Target, a VOC family protein from Alphaproteobacteria: METAPMSRQLPKGVIRPAKLAHFAATVRNFDSAVDWYQKVLGADIGFRNDALCFLSFDEEHHRVALLNVDQKDYPLPVKLEPGINHIAFTYHDLGELLATYVRLKKEGILPAWTTNHGPTTSFYYDGPGTRIELQVDNFATLEELAEWFASGAFAQNPIGVDFDADELVRLYEAGVPEAELKRQGSAARKAAA

Starting binder, a 63-residue minibinder with three helices: MKELVDFFRPINREMLRNKGFSEEWVKVGDRNLDGILKAAEERNLTSEEVVDLIFNLMFNRPR

The predicted pose of the binder on its target:
């Protein structure tokens, strides 16, 4: 640990997400739903079978996931209601995400869950109508991401390692490198129950 | 819960094969689904929570 610590300010102002990362929806009338989204978004089908369709409309491969929940035509072994499962937004970097957390906290808007999934550091907010995930990518390359999944780390903990958001802000402002803060276990809460 | 995870197992395999992933990656996917099942049983996750974890697997994996 030979790096000199440097104070670091969070970005100022109202920071916007860099992008809508994706949303997932459960739909009835699956064939019609896929056709509708394809036409409305001008999207390409990246994958489709009878159960699931991934659509994209830009350089990202998966922007929309549609899960077929029509029990009449498709035997999903559980009943799920149609709707938006969640919507995810990605920030450019951890500083932007933490600045957003701090601003929202001052306005009395708190996350319901803060966790490091491995691939993303994520702040979940219970919004009107659906869950909103505000996130940053933790791996710089697709190769690093692939290595993480192949390592068995996801299989051992597919949920995530919860963190204390205020502690993560403190460490960020103390100049701890962003790559270190993005590792699972940074600012971790003991034994998430 | 096993039935729900096993419902998605052939879907995940098909998706990986269609994108040109090797059979070794198909085995990684199977192991990751087994991890989701274990977490679901240990923590008494709901079906919606299990579907969320499966989406997390599918959205965040390399192409």
């Amino acid at each position: 640990m030979e790096t000199a610590p440097m104070s670091r300010q969070l970005p100022k102002g109202v920071i916007r997400p860099a992008k809508l990362a994706h949303f997932a929806a459960t739909v009835r009338n699956f064939d019609s739903a896929v056709d509708w989204y394809q036409k409305v978004l001008g999207a390409d089908i990246g994958f489709r079978n009878d159960a699931l369709c991934f659509l994209s409309f830009d350089e990202e491969h998966h922007r929309v996931a549609l899960l077929n929940v029509d029990q009449k035509d498709y035997p999903l072994p559980v009943k799920l209601e149609p709707g938006i499962n969640h919507i995810a937004f990605t920030y450019h970097d951890l500083g932007e995400l933490l600045a957003t957390y701090v601003r929202l906290k001052k306005e009395g808007i708190l996350p319901a869950w803060t966790t490091n999934h491995g691939p993303t550091t994520s702040f979940y907010y219970d919004g009107p109508g659906t869950r909103i995930e505000l996130q940053v990518d933790n791996f710089a390359t697709l190769e690093e991401l692939a290595e993480w999944f192949a390592s068995g780390a996801f299989a051992q903990n597919p949920i995530g390692v919860d963190f204390d958001a205020d502690e993560l802000v403190r460490l960020y402002e103390a100049g701890v490198p962003e790559a270190e803060l993005k590792r699972q276990g940074s600012a971790a809460r003991k034994a998430a129950a | 819960m096993k039935e729900l995870v096993d419902f998605f197992r052939p879907i995940n395999r098909e998706m990986l094969r269609n994108k040109g992933f090797s059979e070794e990656w198909v085995k990684v996917g199977d192991r990751n689904l087994d991890g989701i099942l274990k977490a679901a049983e240990e923590r008494n996750l709901t079906s919606e929570e299990v579907v969320d974890l499966i989406f997390n697997l599918m959205f965040n994996r390399p192409r």

The site centres on target strands bearing Ala24, Phe47, Leu52, Phe54 and Leu67, near a loop with His61 and His62. It also takes in the target's Tyr74 to Val78 loop, a helical patch around Phe149 and Phe154, and the loop residues Pro158 and Ile159. Every structure and change in binding described here is computed, not measured.

Round 1 makes the replacements E14Q and M58A, which confer greatly diminished predicted binding relative to the starting design. In helix 1, binder Glu14 lies against target Phe47 and hydrogen-bonds to Asn49, while Met58 in helix 3 covers target Leu52 and Phe54. The variant has no reliable pose. Alanine plausibly leaves that hydrophobic patch unfilled, though the two changes cannot be separated.

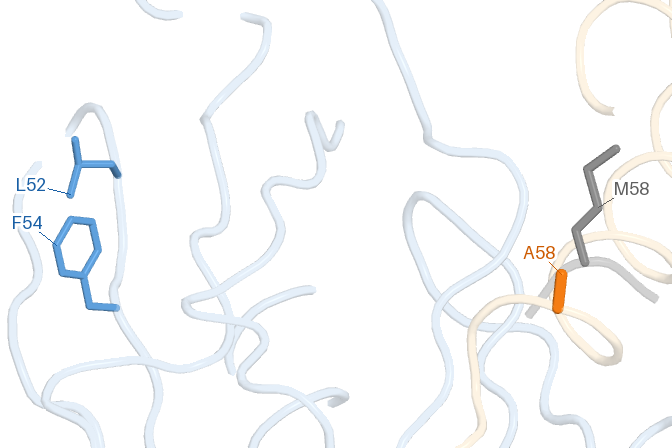
M58A beside target Leu52 and Phe54, with the old side chain gray, the new one orange and target residues blue. Here and below, any dashes link polar atoms that lie close in one sampled model; the text counts only contacts that most of the models share.

In round 2, M15R and V28L render the modelled binder far less sticky toward the target. Binder Met15 rests on target Phe47 and Phe54, and Val28 in helix 2 meets target Ala150. The variant cannot be placed with confidence. Arginine may bring an unwelcome charge to the aromatic patch, or leucine may crowd helix 2.

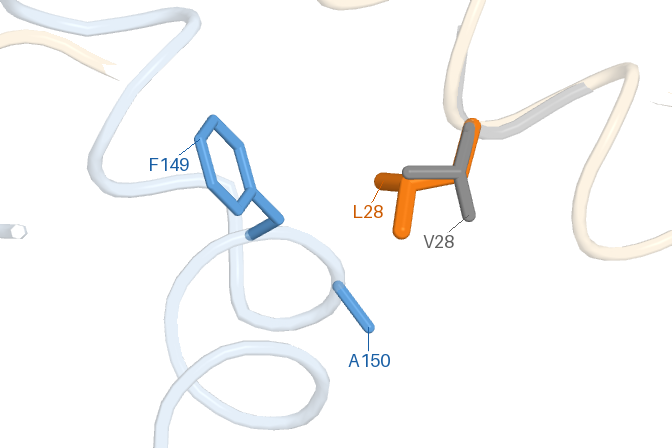
V28L, laid onto the earlier design's pose, near target Phe149 and Ala150.

Under round 3's M15Y and W25Y, the interface is predicted to become stronger. Binder Tyr15 keeps methionine's contacts with target Phe47 and Phe54 and adds a hydrogen bond to His62. Tyr25 only grazes target Ala146 and Ala150, where tryptophan sat snugly, while binder Lys19 gains a hydrogen bond to the target's Gly46 backbone. The new polar contacts may explain the gain. This variant becomes the working design.

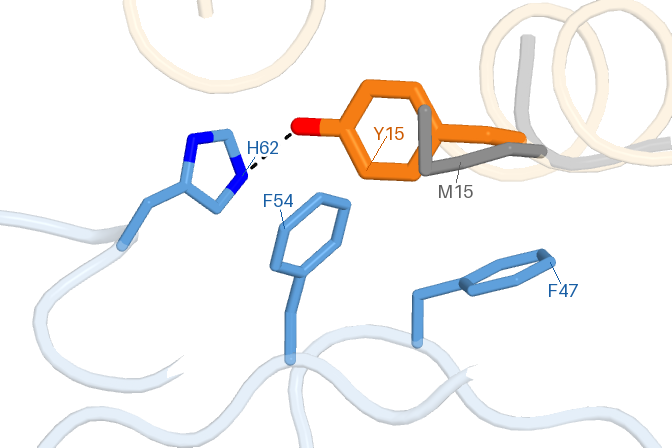
M15Y with target Phe47, Phe54 and His62.

The predicted effect of R43M and L53A in round 4 is negative. Binder Arg43 and Leu53 both lean on target Ile159. Met43 finds no steady partner, and Ala53 only brushes the area, so the pair probably loosens the hold on that loop.

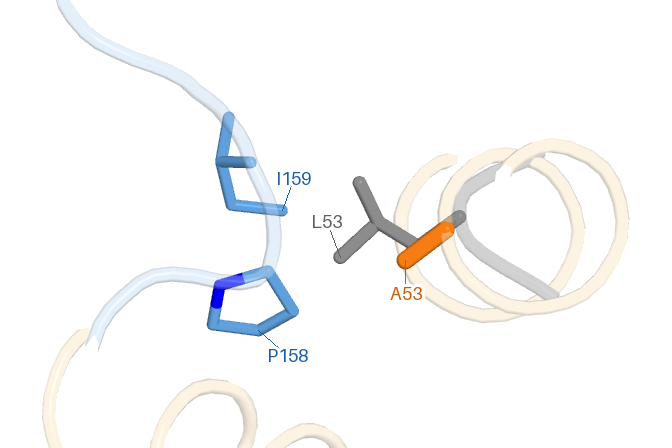
L53A near target Pro158 and Ile159.

In round 5's variant, F55L with P62M, predicted recognition is about equal to that of the working design, which is retained. Binder Phe55 nestles against target Ala24, Leu67 and Asn85, whereas leucine merely skims Leu52. Binder position 62 trades target Leu142, Leu145 and Ala146 for His62, and binder Arg61 settles against target Phe149. Gains in this tail may offset the loss at position 55.

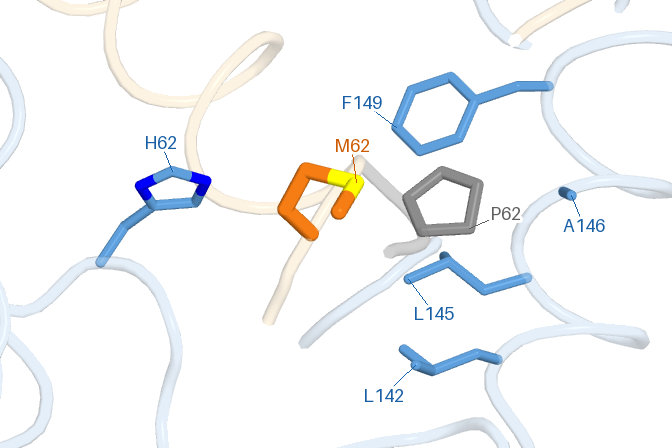
P62M with target His62, Leu142, Leu145, Ala146 and Phe149.

Per the model, I11Q, N32A and L53I in round 6 probably impair recognition severely. Binder Ile11 sits on target Ala51 and Leu52, Asn32 touches target Phe154 and hydrogen-bonds to the Ala155 backbone, and Leu53 meets target Ile159. No dependable pose emerges. A polar glutamine on a nonpolar patch is one suspect among the three.

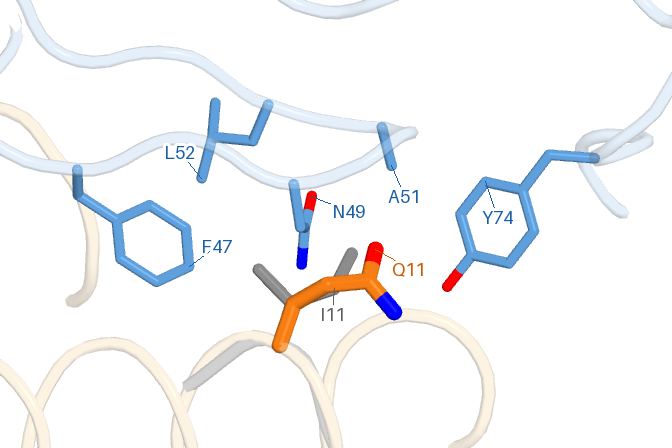
I11Q, laid onto the earlier design's pose, near target Asn49, Ala51 and Leu52.

Judged against the working design, round 7's L4W and R63H confer diminished predicted binding. Binder Trp4 reaches target Leu67 and Leu76 and keeps Pro77, but gives up leucine's contact with Val78. At the binder's tail, His63 hydrogen-bonds to target Glu60 where arginine bonded to His61. Binder Phe7 loses target Leu76 and Pro77, suggesting that the bulky tryptophan displaces its neighbour.

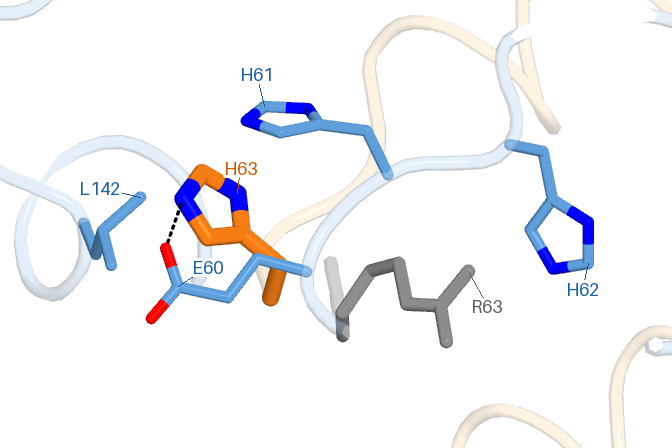
R63H with target Glu60, His61 and His62.

Round 8 brings I11D and N32M, which leave the binder far less sticky in the prediction. Binder Ile11's contacts with target Ala51 and Leu52 and Asn32's bond to the target backbone are again disturbed, and the pose is uncertain. Burying aspartate's charge against leucine would be costly, although methionine may contribute.

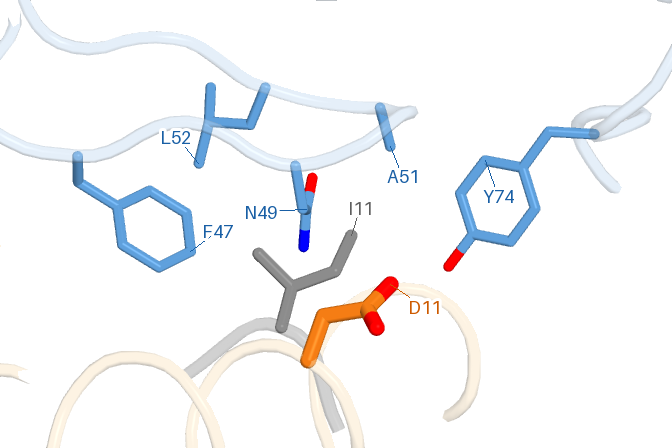
I11D, laid onto the earlier design's pose, near target Asn49, Ala51 and Leu52.

With F7D, R43F and F59V in round 9, the interface is expected to become much weaker. Binder Phe7 lies among target Ala51, Tyr74, Leu76 and Pro77, and Arg43 touches target Ile159. Binder Phe59 fills a pocket lined by target His22, Ala24, Phe54, His62 and Ala65. The variant lacks a trustworthy pose, plausibly because neither aspartate nor valine can fill a phenylalanine's space.

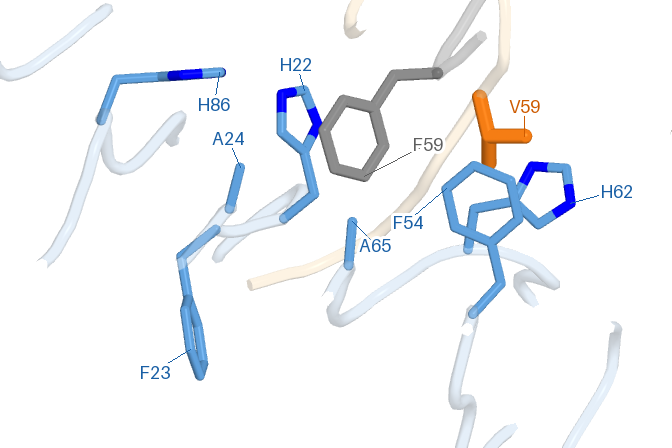
F59V, laid onto the earlier design's pose, among target His22, Ala24, Phe54, His62 and Ala65.

In round 10, F8Y, L53I and F55V have a negative effect on computed binding. Binder Tyr8 loses phenylalanine's contact with target Leu67, and Ile53 shifts from target Ile159 to Pro158. Val55 keeps target Leu67 but loses Ala24 and Asn85, and binder Asp52's hydrogen bond to Asn85 also goes. Thinner packing across the strands may be responsible.

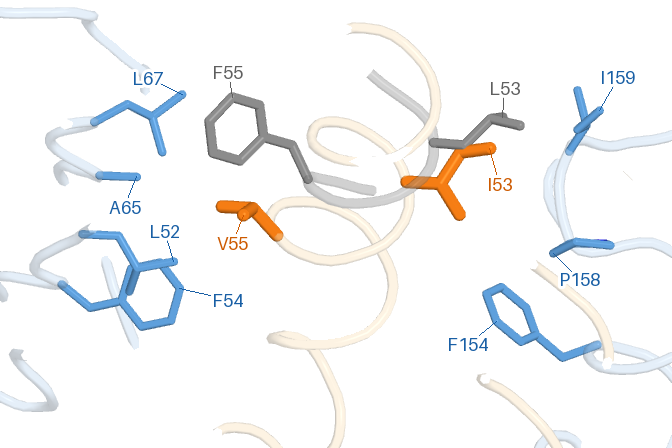
F55V and L53I with target Leu52, Leu67, Pro158 and Ile159.

In the V51E and F55H variant of round 11, predicted recognition is poorer than in the working design. Binder position 51 makes only glancing contact before and after. His55 leaves target Ala24 and Leu67, stays by Asn85 and picks up His86, while the binder's contacts with target Pro77 and Val78 thin out. This largely nonpolar surface seems ill suited to the added polarity.

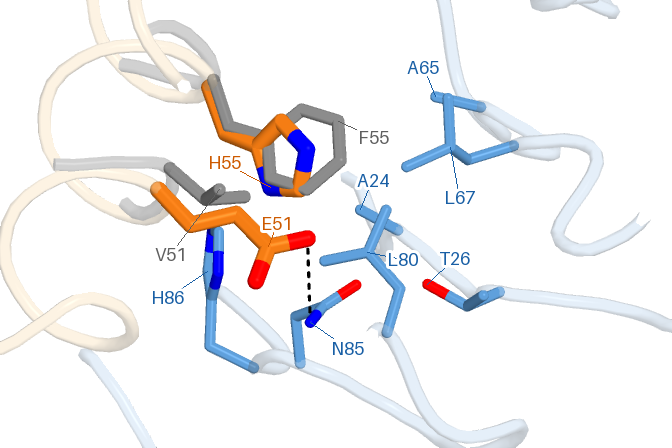
F55H and V51E with target Ala24, Leu67, Leu80, Asn85 and His86.

The model indicates that round 12's I11V and N32W probably do great harm to recognition, and it gives no convincing pose. Valine shortens the binder side chain resting on target Ala51 and Leu52, while tryptophan puts a large ring where Asn32 fits beside target Phe154. Every change at position 11 so far has come with one at 32, so the blame cannot be assigned.

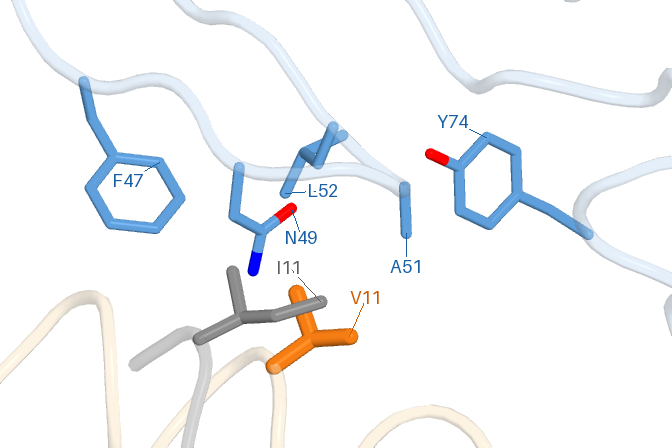
I11V near target Asn49, Ala51 and Leu52.

Round 13's E3Y and L57A confer much lower predicted binding than the working design has. Binder Glu3 touches target Pro77, and Leu57 spans target Phe149 and Phe154. The variant's placement is unresolved. Trimming leucine to alanine could leave a cavity beside those rings, though tyrosine's part is unknown.

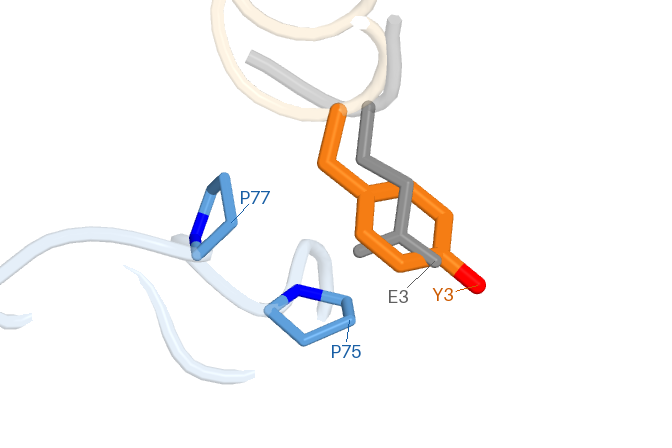
E3Y near target Pro75 and Pro77.

In round 14, N18F, N32S and R61M render the modelled binder far stickier. Binder Phe18 lies against target Gly46, where asparagine touched Phe47. Ser32 keeps target Phe154 without the hydrogen bond to Ala155, so that bond appears dispensable. Met61 settles onto target Phe149, which arginine only grazed, and binder Tyr25 and Val28 join it there. A fuller nonpolar enclosure of that ring is a plausible explanation. All three replacements enter the working design.

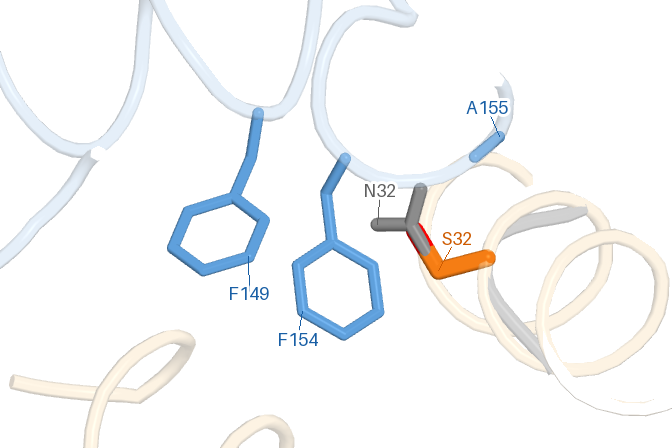
N32S with target Phe149, Phe154 and Ala155.

Under Y15A and K19E in round 15, the computed interface becomes stronger. Binder Ala15 keeps target Phe47 but gives up Phe54 and the hydrogen bond to His62. Glu19 hydrogen-bonds to both target His61 and His62, whereas lysine simply lay against His61. Glutamate seems to take over tyrosine's polar role, perhaps in space that alanine frees. Both are carried forward.

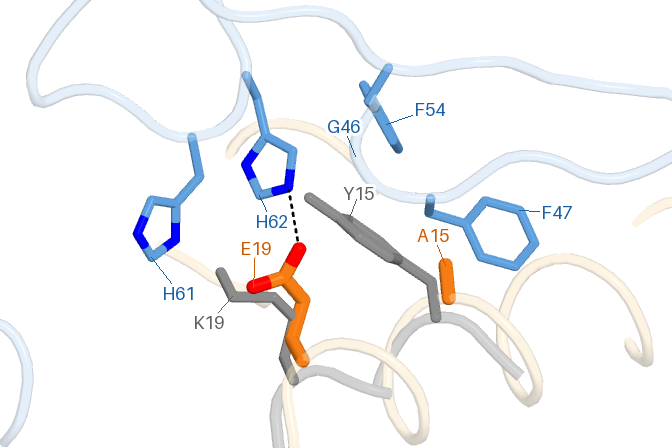
Y15A and K19E with target Phe47, Phe54, His61 and His62.

The predicted effect of round 16's F7Q and G35S is strongly negative, with no credible pose. Glutamine removes the binder ring that rests on target Ala51, Tyr74, Leu76 and Pro77. Serine adds a side chain where binder Gly35 passes target Ala155 and Pro158. Round 9 also suggests that position 7 dislikes polar residues, but crowding at 35 remains possible.

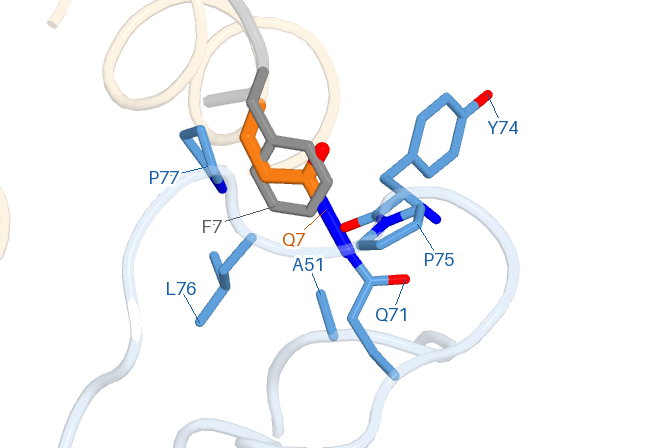
F7Q near target Ala51, Tyr74, Leu76 and Pro77.

With N56H and N60V in round 17, modelled recognition is far poorer than in the working design. Binder His56 presses against target His117, which asparagine scarcely reached, and Val60 keeps Asn60's contacts with target Pro119 and Phe149. Binder Ile11 loses target Ala51, but the contacts do not explain so large a drop.

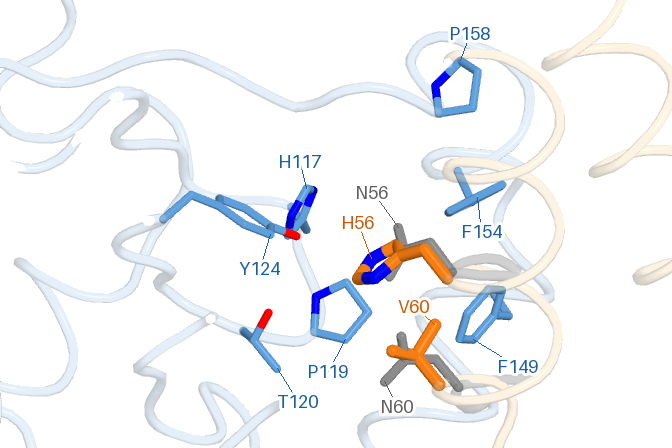
N60V and N56H with target His117, Pro119 and Phe149.

Per the model, F55N, N56H and P62N in round 18 probably impair recognition greatly. Binder Asn55 loses target Ala24 and Asn85 and hardly reaches Leu67. His56 again meets target His117, and Asn62 moves from proline's partner, target His62, to hydrogen-bond with His61. Those bonds apparently cannot offset the lost ring, and His56, shared with round 17, is also suspect.

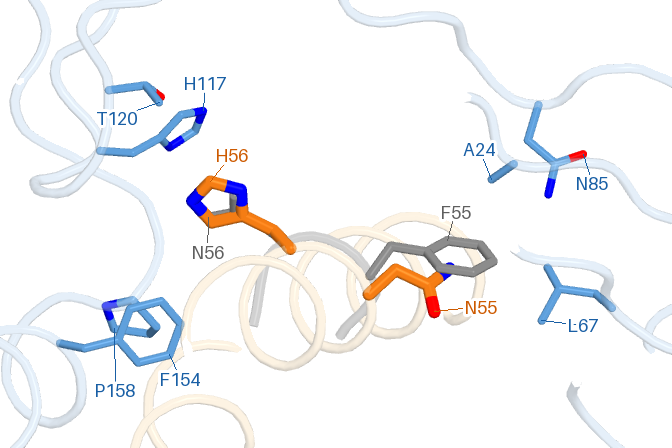
F55N and N56H with target Ala24, Leu67, Asn85 and His117.

The best design overall is the one from round 15, carrying M15A, N18F, K19E, W25Y, N32S and R61M. It has a confidently modelled interface and is predicted to bind far better than the start.

Its sequence: MKELVDFFRPINREALRFEGFSEEYVKVGDRSLDGILKAAEERNLTSEEVVDLIFNLMFNMPR

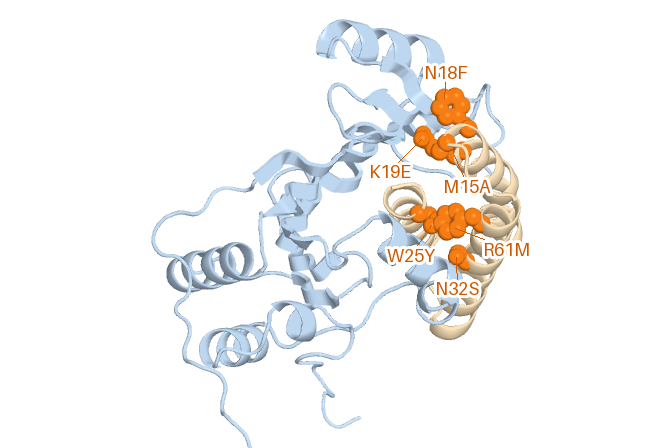
The final complex, with the target pale blue, the binder pale orange and side chains that differ from the start as orange spheres.

The predictions favor a broad hydrophobic face with polar contacts at its edges, although every round combines replacements, so each preference is an inference. In binder helix 1, they favor Leu4 and Phe7 against the target's Tyr74 to Val78 loop, Phe8 on target Leu67, and Ile11 on target Ala51 and Leu52. In helix 3, Phe55, Met58 and Phe59 cover the target's strands with large nonpolar side chains; leucine at 55 is tolerated, at least alongside Met62. Target Phe149 and Phe154 suit an enclosure of binder Tyr25, Val28, Leu57 and Met61 with a small serine at 32, while Arg43 and Leu53 hold target Ile159.

At the edges, the predictions favor binder Phe18 over target Gly46 and Phe47, and Ala15 paired with a Glu19 that bonds to target His61 and His62. The best design also keeps binder Glu14's hydrogen bond to target Asn49 and Asp52's links to target Asn85 and Arg131. The changes to avoid, on this evidence, are polar residues at binder positions 7, 11 and 55, short side chains at 53 and 57 to 59, arginine at 15, histidine at 56, and tryptophan at 4 or 32.